# Designing an antibody against a WXG100 protein

The target is a WXG100 family type VII secretion target from a Lachnospiraceae bacterium: MATKAGIEFNFRKAMNQADQIDNLANNLSNLSRSRFAGTMQGISASWKGDNASLYLGKGERLQGNMDGSASELHSIASDIRTVARRLYRAEMAALEIAMRREY

The starting antibody Fv, numbered sequentially along each chain: VH: QVQLVQSGAEVKKPGASVKVSCKASGYTFTSYKIHWVRQAPGQGLEWMGTINPNDGNTNYAQKFQGRVSMTRDTSTSTVYMELSSLRYEDTAVYYCARPGAYGGSPGTYPSQYSLEYWGQGTLVTVSS VL: QSVLTQPASVSGSPGQSITISCTGTSSDVGFLDFVSWYQQHPGKAPKLMIYEEDERPSGVSSRFSGSKSGNTASLTISGLQAEDEADYYCFSYLRNGQMVFGGGTKLTVL

Predicted structure:
Amino acid sequence: MATKAGIEFNFRKAMNQADQIDNLANNLSNLSRSRFAGTMQGISASWKGDNASLYLGKGERLQGNMDGSASELHSIASDIRTVARRLYRAEMAALEIAMRREY
Amino acid sequence: QVQLVQSGAEVKKPGASVKVSCKASGYTFTSYKIHWVRQAPGQGLEWMGTINPNDGNTNYAQKFQGRVSMTRDTSTSTVYMELSSLRYEDTAVYYCARPGAYGGSPGTYPSQYSLEYWGQGTLVTVSS
Amino acid sequence: QSVLTQPASVSGSPGQSITISCTGTSSDVGFLDFVSWYQQHPGKAPKLMIYEEDERPSGVSSRFSGSKSGNTASLTISGLQAEDEADYYCFSYLRNGQMVFGGGTKLTVL
């Protein structure tokens, strides 16, 4: 039997998990843009030649993948919020109907 | 009562930095995110970013990425917003804001996505 | 320019109803989430009028209501009064993790 407190707890838990996923996405994006980009710029300044150019190209591809993964994590967090909110509203509506019938 | 009290007005030159404080009271500081919003004279509201005081995690608006830093001090229940490399167009009133509580019931988690309580605003003027 | 589009101005007479729209305009917006509405009188901080698309904070008149359909959120003010003359902003969480205000709507009560 679902209770109001139980429904609210499950909703808040899901919303907190979505926030944690957003935090992971932001951390991944910061890693890509600050630490990894800085390292690649330093290599570009000090290492020259065809092999350096191939290595730097692989680095740029990795940065793009990290940024893409961060974007996907944000989208997942958004989907979790949408589903959690729909479930919360449905469960609260069902509880309200059940409470009327008992009283 | 929930209260957000901001530091006083600032006048800065282009290229300088400004750090605005927002002291929170009347609630559990670490339970609510704090948002920063600015408004240039005669212009609309602009979201700058959010800090979670519990763990210090931040989410910055893309426009300000690289120029903005948000921090908190849990011992004084204060958040800070620092904007660097100031330009004339950064002249604005800067607000801190806290979300409302979900459902209004004691013991529920905050919504985190509304702006119910606002500081009084801090005018930052960038001038030569 | 904001990715959330509001009309620049709307007007109404006392006692009438008016609606202010807020529409996402790009694929990156796609789906408005956790929409809230703010009223701002000149020289004052904004005031939260509606959160979560259709919820009113304690102390906000029932004349204010909100809704969302597809990619458009709406604020409706019934029984328009002179004190409703203000600027109104929508605010939304976006799928890319950003939050954004609409450009604002000036409401004039004639």

Every structure and outcome here is a computer prediction, and none comes from a lab experiment.

## The heavy-chain loops

Problem: In round 1, what does heavy-chain Y113F do in CDR-H3?

Solution: Predicted affinity is higher, and this becomes the parent sequence. Tyrosine hydrogen-bonds to target D19 and R81, while phenylalanine keeps only the packing against R81. Heavy-chain N57 gains hydrogen bonds to target N26 and N27, so removing the hydroxyl may let the antibody settle differently.

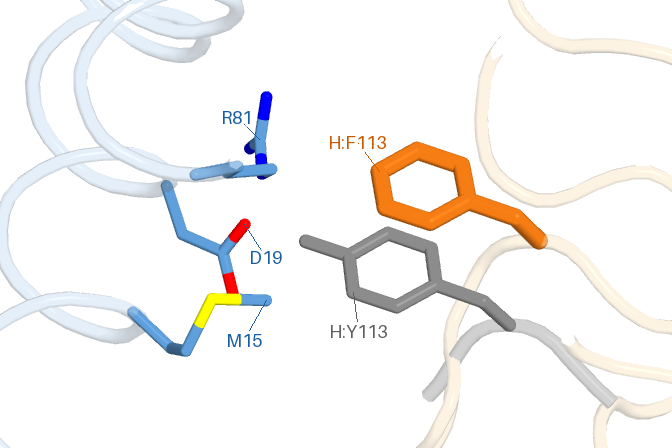
Heavy-chain Y113F near target M15, D19 and R81, with the old side chain gray, the new one orange and target residues blue. Each close-up shows one of several predicted models, with close polar atoms joined by dashes; only those that persist from model to model count as bonds in the text.

Problem: Round 2 tries heavy-chain D55L in CDR-H2. How does it fare?

Solution: The variant is less likely to bind, by the model. Aspartate only grazes target N23, and leucine yields no reliable pose. So faint a contact leaves the loss unexplained.

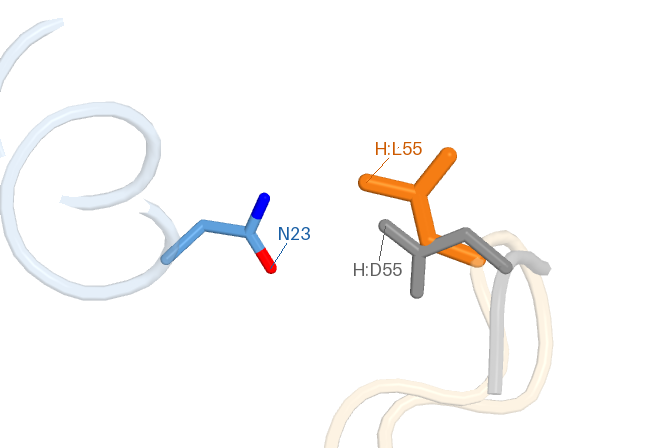
Heavy-chain D55L, overlaid on the parent's pose, near target N23.

Problem: What does round 3's heavy-chain S105D do in CDR-H3?

Solution: Predicted affinity barely moves, so the parent stays. Serine has no stable contact, and aspartate lands near target E8, a like charge that offers no attraction.

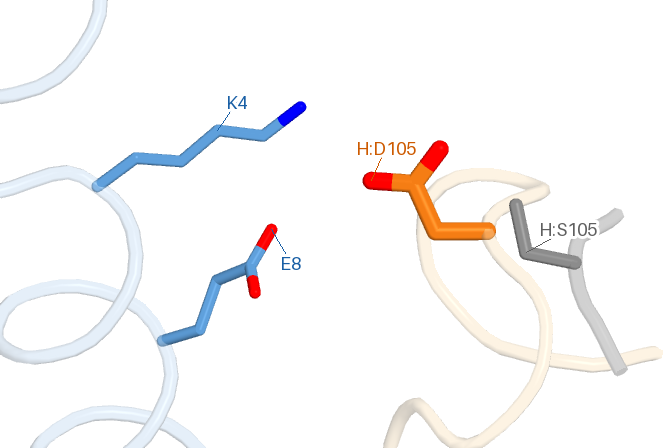
Heavy-chain S105D near target K4 and E8.

Problem: Round 4 returns to CDR-H2 with heavy-chain T58I. What follows?

Solution: The model rates binding as more likely, and the substitution is kept. Isoleucine gives up threonine's side-chain hydrogen bond to target N30 but retains the backbone one. Heavy-chain Q65 now bonds to N30, perhaps compensating.

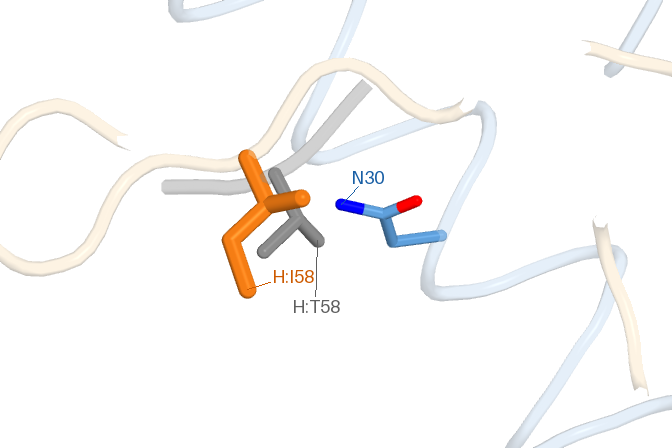
Heavy-chain T58I beside target N30.

## Light-chain loops and CDR-H2

Problem: How does light-chain F34W, in CDR-L1, perform in round 5?

Solution: It raises predicted affinity and joins the parent sequence. Both rings rest against target M15, R81 and R85. The larger tryptophan probably covers more of the methionine and the arginines' hydrocarbon stems.

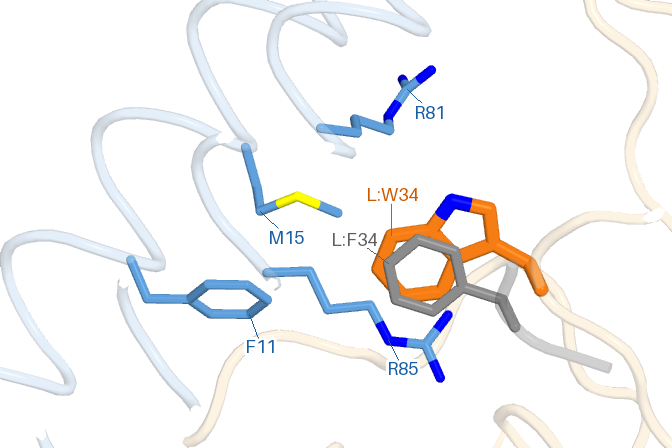
Light-chain F34W among target F11, M15, R81 and R85.

Problem: What happens with heavy-chain N59E, in CDR-H2, in round 6?

Solution: Predicted affinity is far lower, and the substitution is dropped. Asparagine sits against target N26, but with glutamate the model cannot place the antibody reliably. A longer, charged side chain may fit this spot poorly.

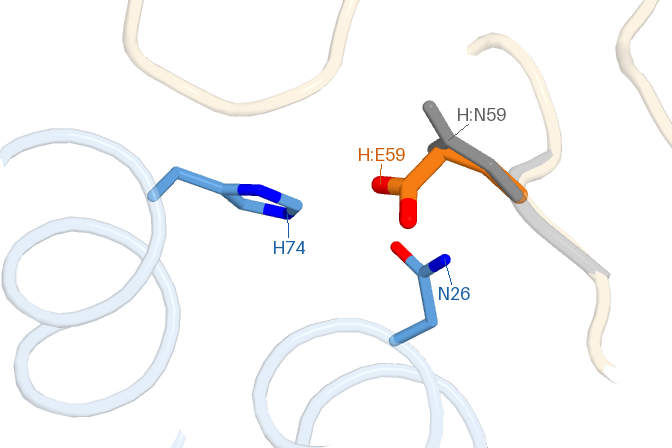
Heavy-chain N59E, overlaid on the parent's pose, near target N26 and H74.

Problem: Round 7 shortens a CDR-L2 acid with light-chain E53D. Does it matter?

Solution: Predicted affinity is essentially unchanged, and the parent stands. Either acid forms a salt bridge with target R85.

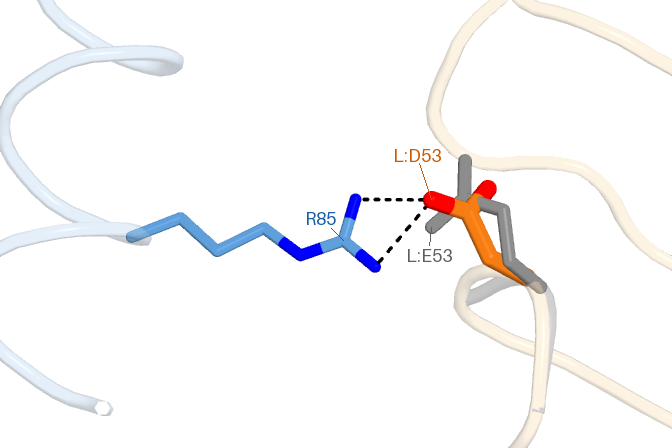
Light-chain E53D beside target R85.

Problem: Round 8 lengthens a CDR-H2 amide with heavy-chain N57Q. What is the effect?

Solution: Binding becomes less likely, by the model, so N57 stays. Asparagine hydrogen-bonds to target N26, N27 and the backbone of N23, whereas glutamine merely leans on N23. Heavy-chain I58, N59 and Y60 lose contacts too, suggesting that the extra length unsettles this stretch.

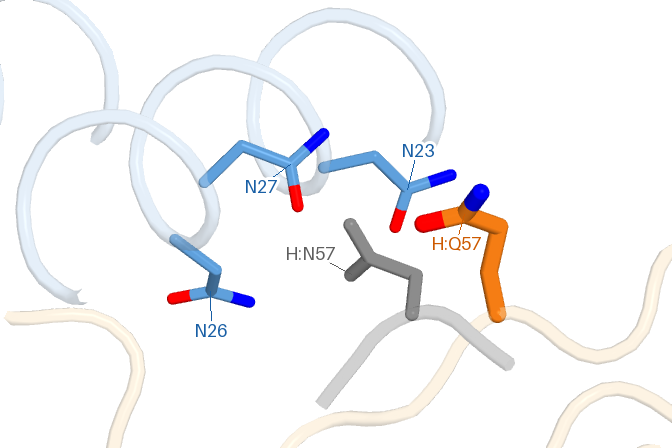
Heavy-chain N57Q near target N23, N26 and N27.

## Across the binding face

Problem: What comes of combining heavy-chain I58T, S105D and Q112Y in round 9?

Solution: Predicted affinity is lower, and the set is discarded. In CDR-H3, Y112 trades glutamine's hydrogen bond to target D19 for packing against F11 and M15, while D105 only brushes target K4. T58 loses the backbone bond to target N30, and heavy-chain N57 loses its hydrogen bonds. Undoing round 4 may contribute, but no single substitution can be blamed.

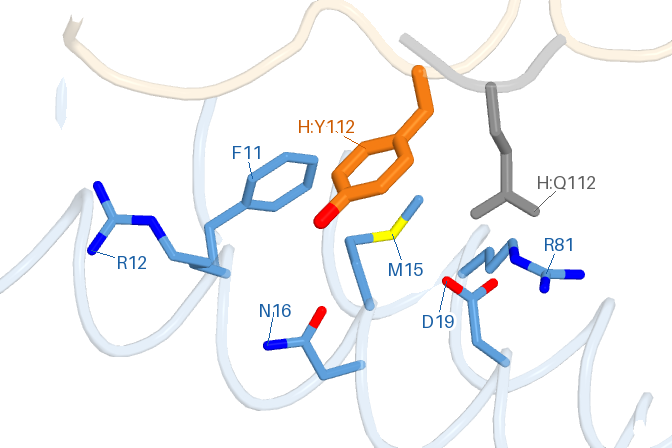
Heavy-chain Q112Y near target F11, R12, M15, N16, D19 and R81.

Problem: Round 10 combines heavy-chain N59R with light-chain D33N and E52V. How do they do?

Solution: This variant is far less likely to bind, by the model, and the parent remains. No dependable pose emerges. In the parent, N59 touches target N26, D33 in CDR-L1 forms a salt bridge with target R85, and E52 in CDR-L2 has a backbone hydrogen bond to target R89. Removing acids beside arginines could be costly, as could a long, charged residue at 59, but these effects cannot be separated.

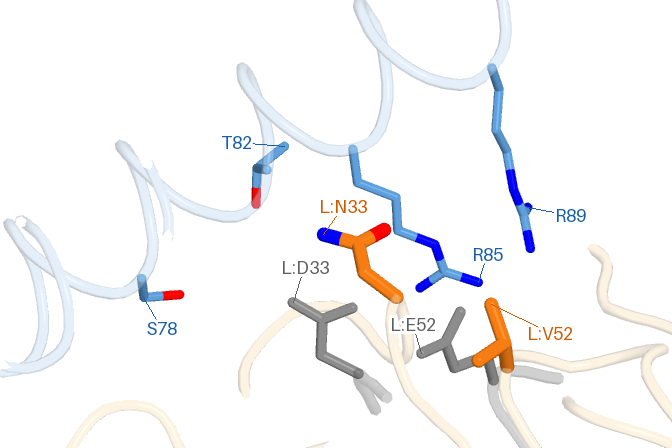
Light-chain D33N and E52V, overlaid on the parent's pose, near target S78, T82, R85 and R89.

Problem: What do heavy-chain G104F and S105D do with light-chain E52D in round 11?

Solution: Together they give higher predicted affinity and form the new parent sequence. Where glycine had no lasting contact in CDR-H3, F104 nestles against target E8, F11, R12 and Y88. D105 forms a salt bridge with target K4 and a backbone hydrogen bond to E8, despite the like charge. D52 keeps the backbone bond to target R89. The new aromatic packing is a plausible contributor, though G104F is never tested alone.

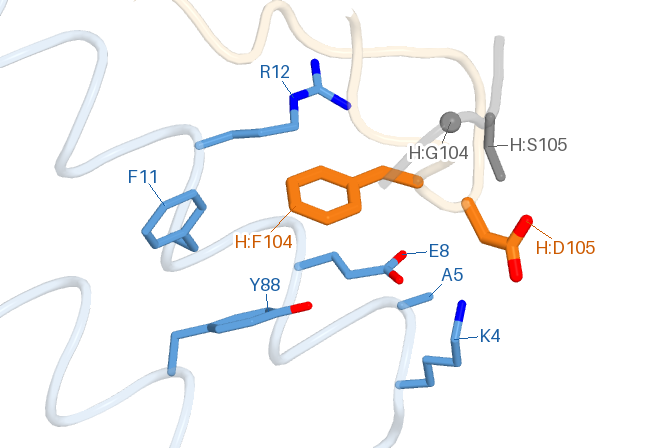
Heavy-chain G104F and S105D, with the old binder overlaid on the new pose, near target K4, A5, E8, F11, R12 and Y88.

## The light chain and the target's arginines

Problem: Round 12 removes a side chain with light-chain D52G. What results?

Solution: Predicted affinity falls, so D52 stays. The backbone hydrogen bond shifts from target R89 to R85, and distant heavy-chain D105 loses its salt bridge to target K4. Glycine's flexibility, or the missing charge, may disturb the pose.

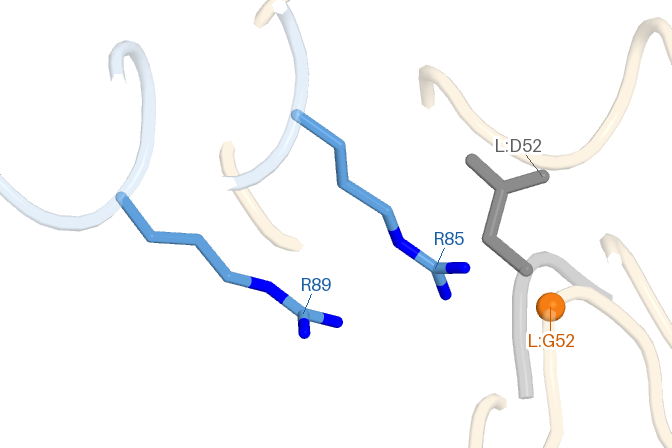
Light-chain D52G near target R85 and R89.

Problem: How does light-chain E53D behave on the current parent, in round 13?

Solution: Again the model finds binding about as likely, and the substitution is not kept. Aspartate preserves glutamate's salt bridge with target R85.

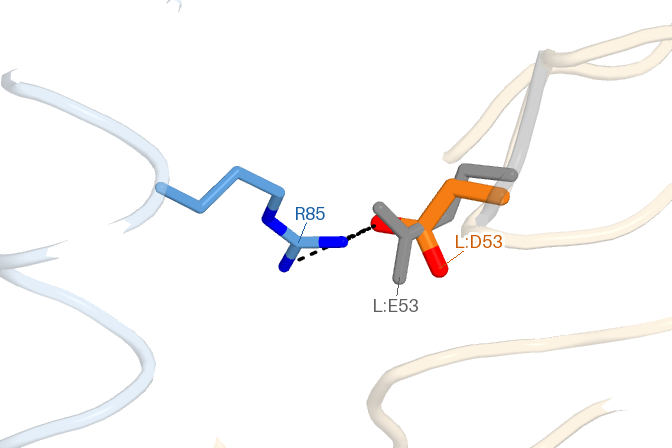
Light-chain E53D next to target R85.

Problem: What does light-chain Y93R bring to CDR-L3 in round 14?

Solution: Predicted affinity holds level, leaving the parent in place. A hydrogen bond to target D22 becomes a salt bridge, but the arginine also sits near target R81. Attraction and repulsion may cancel.

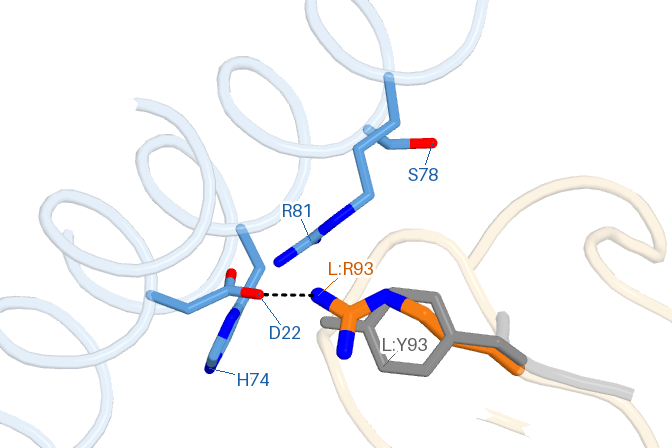
Light-chain Y93R among target D22, H74, S78 and R81.

Problem: Round 15 removes a charge with light-chain E53S. How does the model respond?

Solution: Binding is predicted to be about as likely, and E53 is retained. Serine loses the salt bridge and hardly reaches target R85. Light-chain D33 gains hydrogen bonds to target T82 and R85, which may make up the difference.

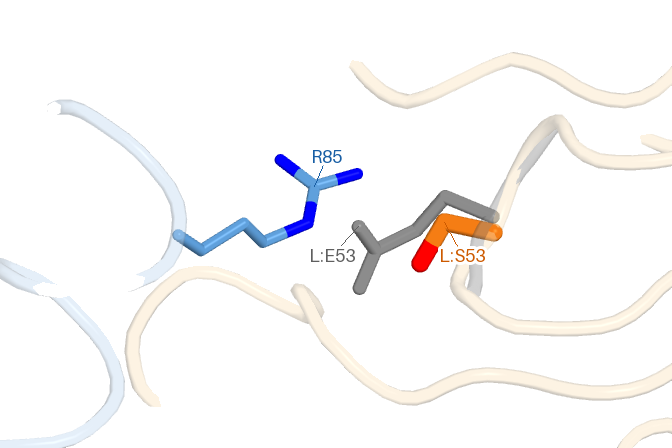
Light-chain E53S near target R85.

Problem: Round 16 restores glutamate with light-chain D52E. What changes?

Solution: Predicted affinity stays much the same, as does the parent. A salt bridge to target R89 replaces the backbone bond. This suggests that round 11's gain comes mainly from its heavy-chain pair.

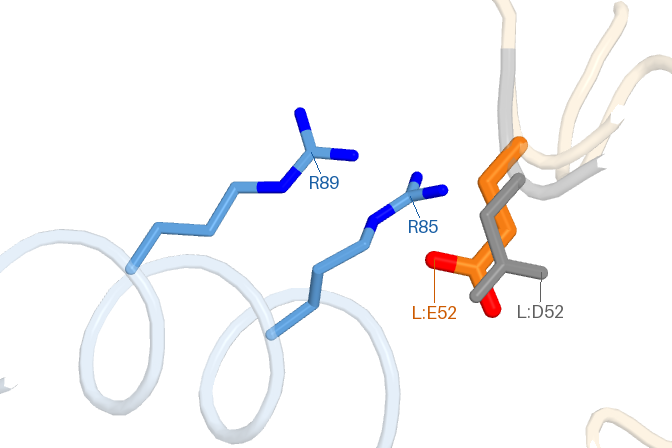
Light-chain D52E near target R85 and R89.

## The complete interface

The best design comes from round 11, with heavy-chain T58I, G104F, S105D and Y113F and light-chain F34W and E52D. Its interface is confidently modelled, and it is predicted to be far more likely to bind than the start.

Its sequence is: VH: QVQLVQSGAEVKKPGASVKVSCKASGYTFTSYKIHWVRQAPGQGLEWMGTINPNDGNINYAQKFQGRVSMTRDTSTSTVYMELSSLRYEDTAVYYCARPGAYGFDPGTYPSQFSLEYWGQGTLVTVSS VL: QSVLTQPASVSGSPGQSITISCTGTSSDVGFLDWVSWYQQHPGKAPKLMIYDEDERPSGVSSRFSGSKSGNTASLTISGLQAEDEADYYCFSYLRNGQMVFGGGTKLTVL

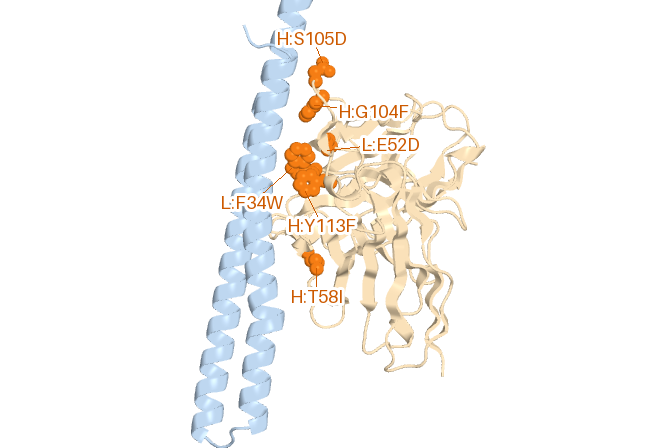
The final complex, with the target pale blue, the binder pale orange and side chains that differ from the start as orange spheres.

## What this target wants

The predictions favor aromatic rings against the target's helices: light-chain W34 on M15, R81 and R85, heavy-chain F113 on R81, and heavy-chain F104, alongside D105, at the patch formed by E8, F11, R12 and Y88.

Around target N23, N26, N27 and N30, they favor short, neutral amides at heavy-chain 57 and 59, with isoleucine at 58 and aspartate retained at 55.

Complementary charges complete the modelled interface. Light-chain acids at 33 and 52 to 55 face target R85 and R89, while heavy-chain K33 pairs with target D19 and light-chain R95 with target D79. Either acid serves at light-chain 52, position 53 also tolerates serine, and 93 accepts tyrosine or arginine.

The predictions argue against glutamine at heavy-chain 57, leucine at heavy-chain 55, glycine at light-chain 52 and, especially, a long, charged side chain at heavy-chain 59.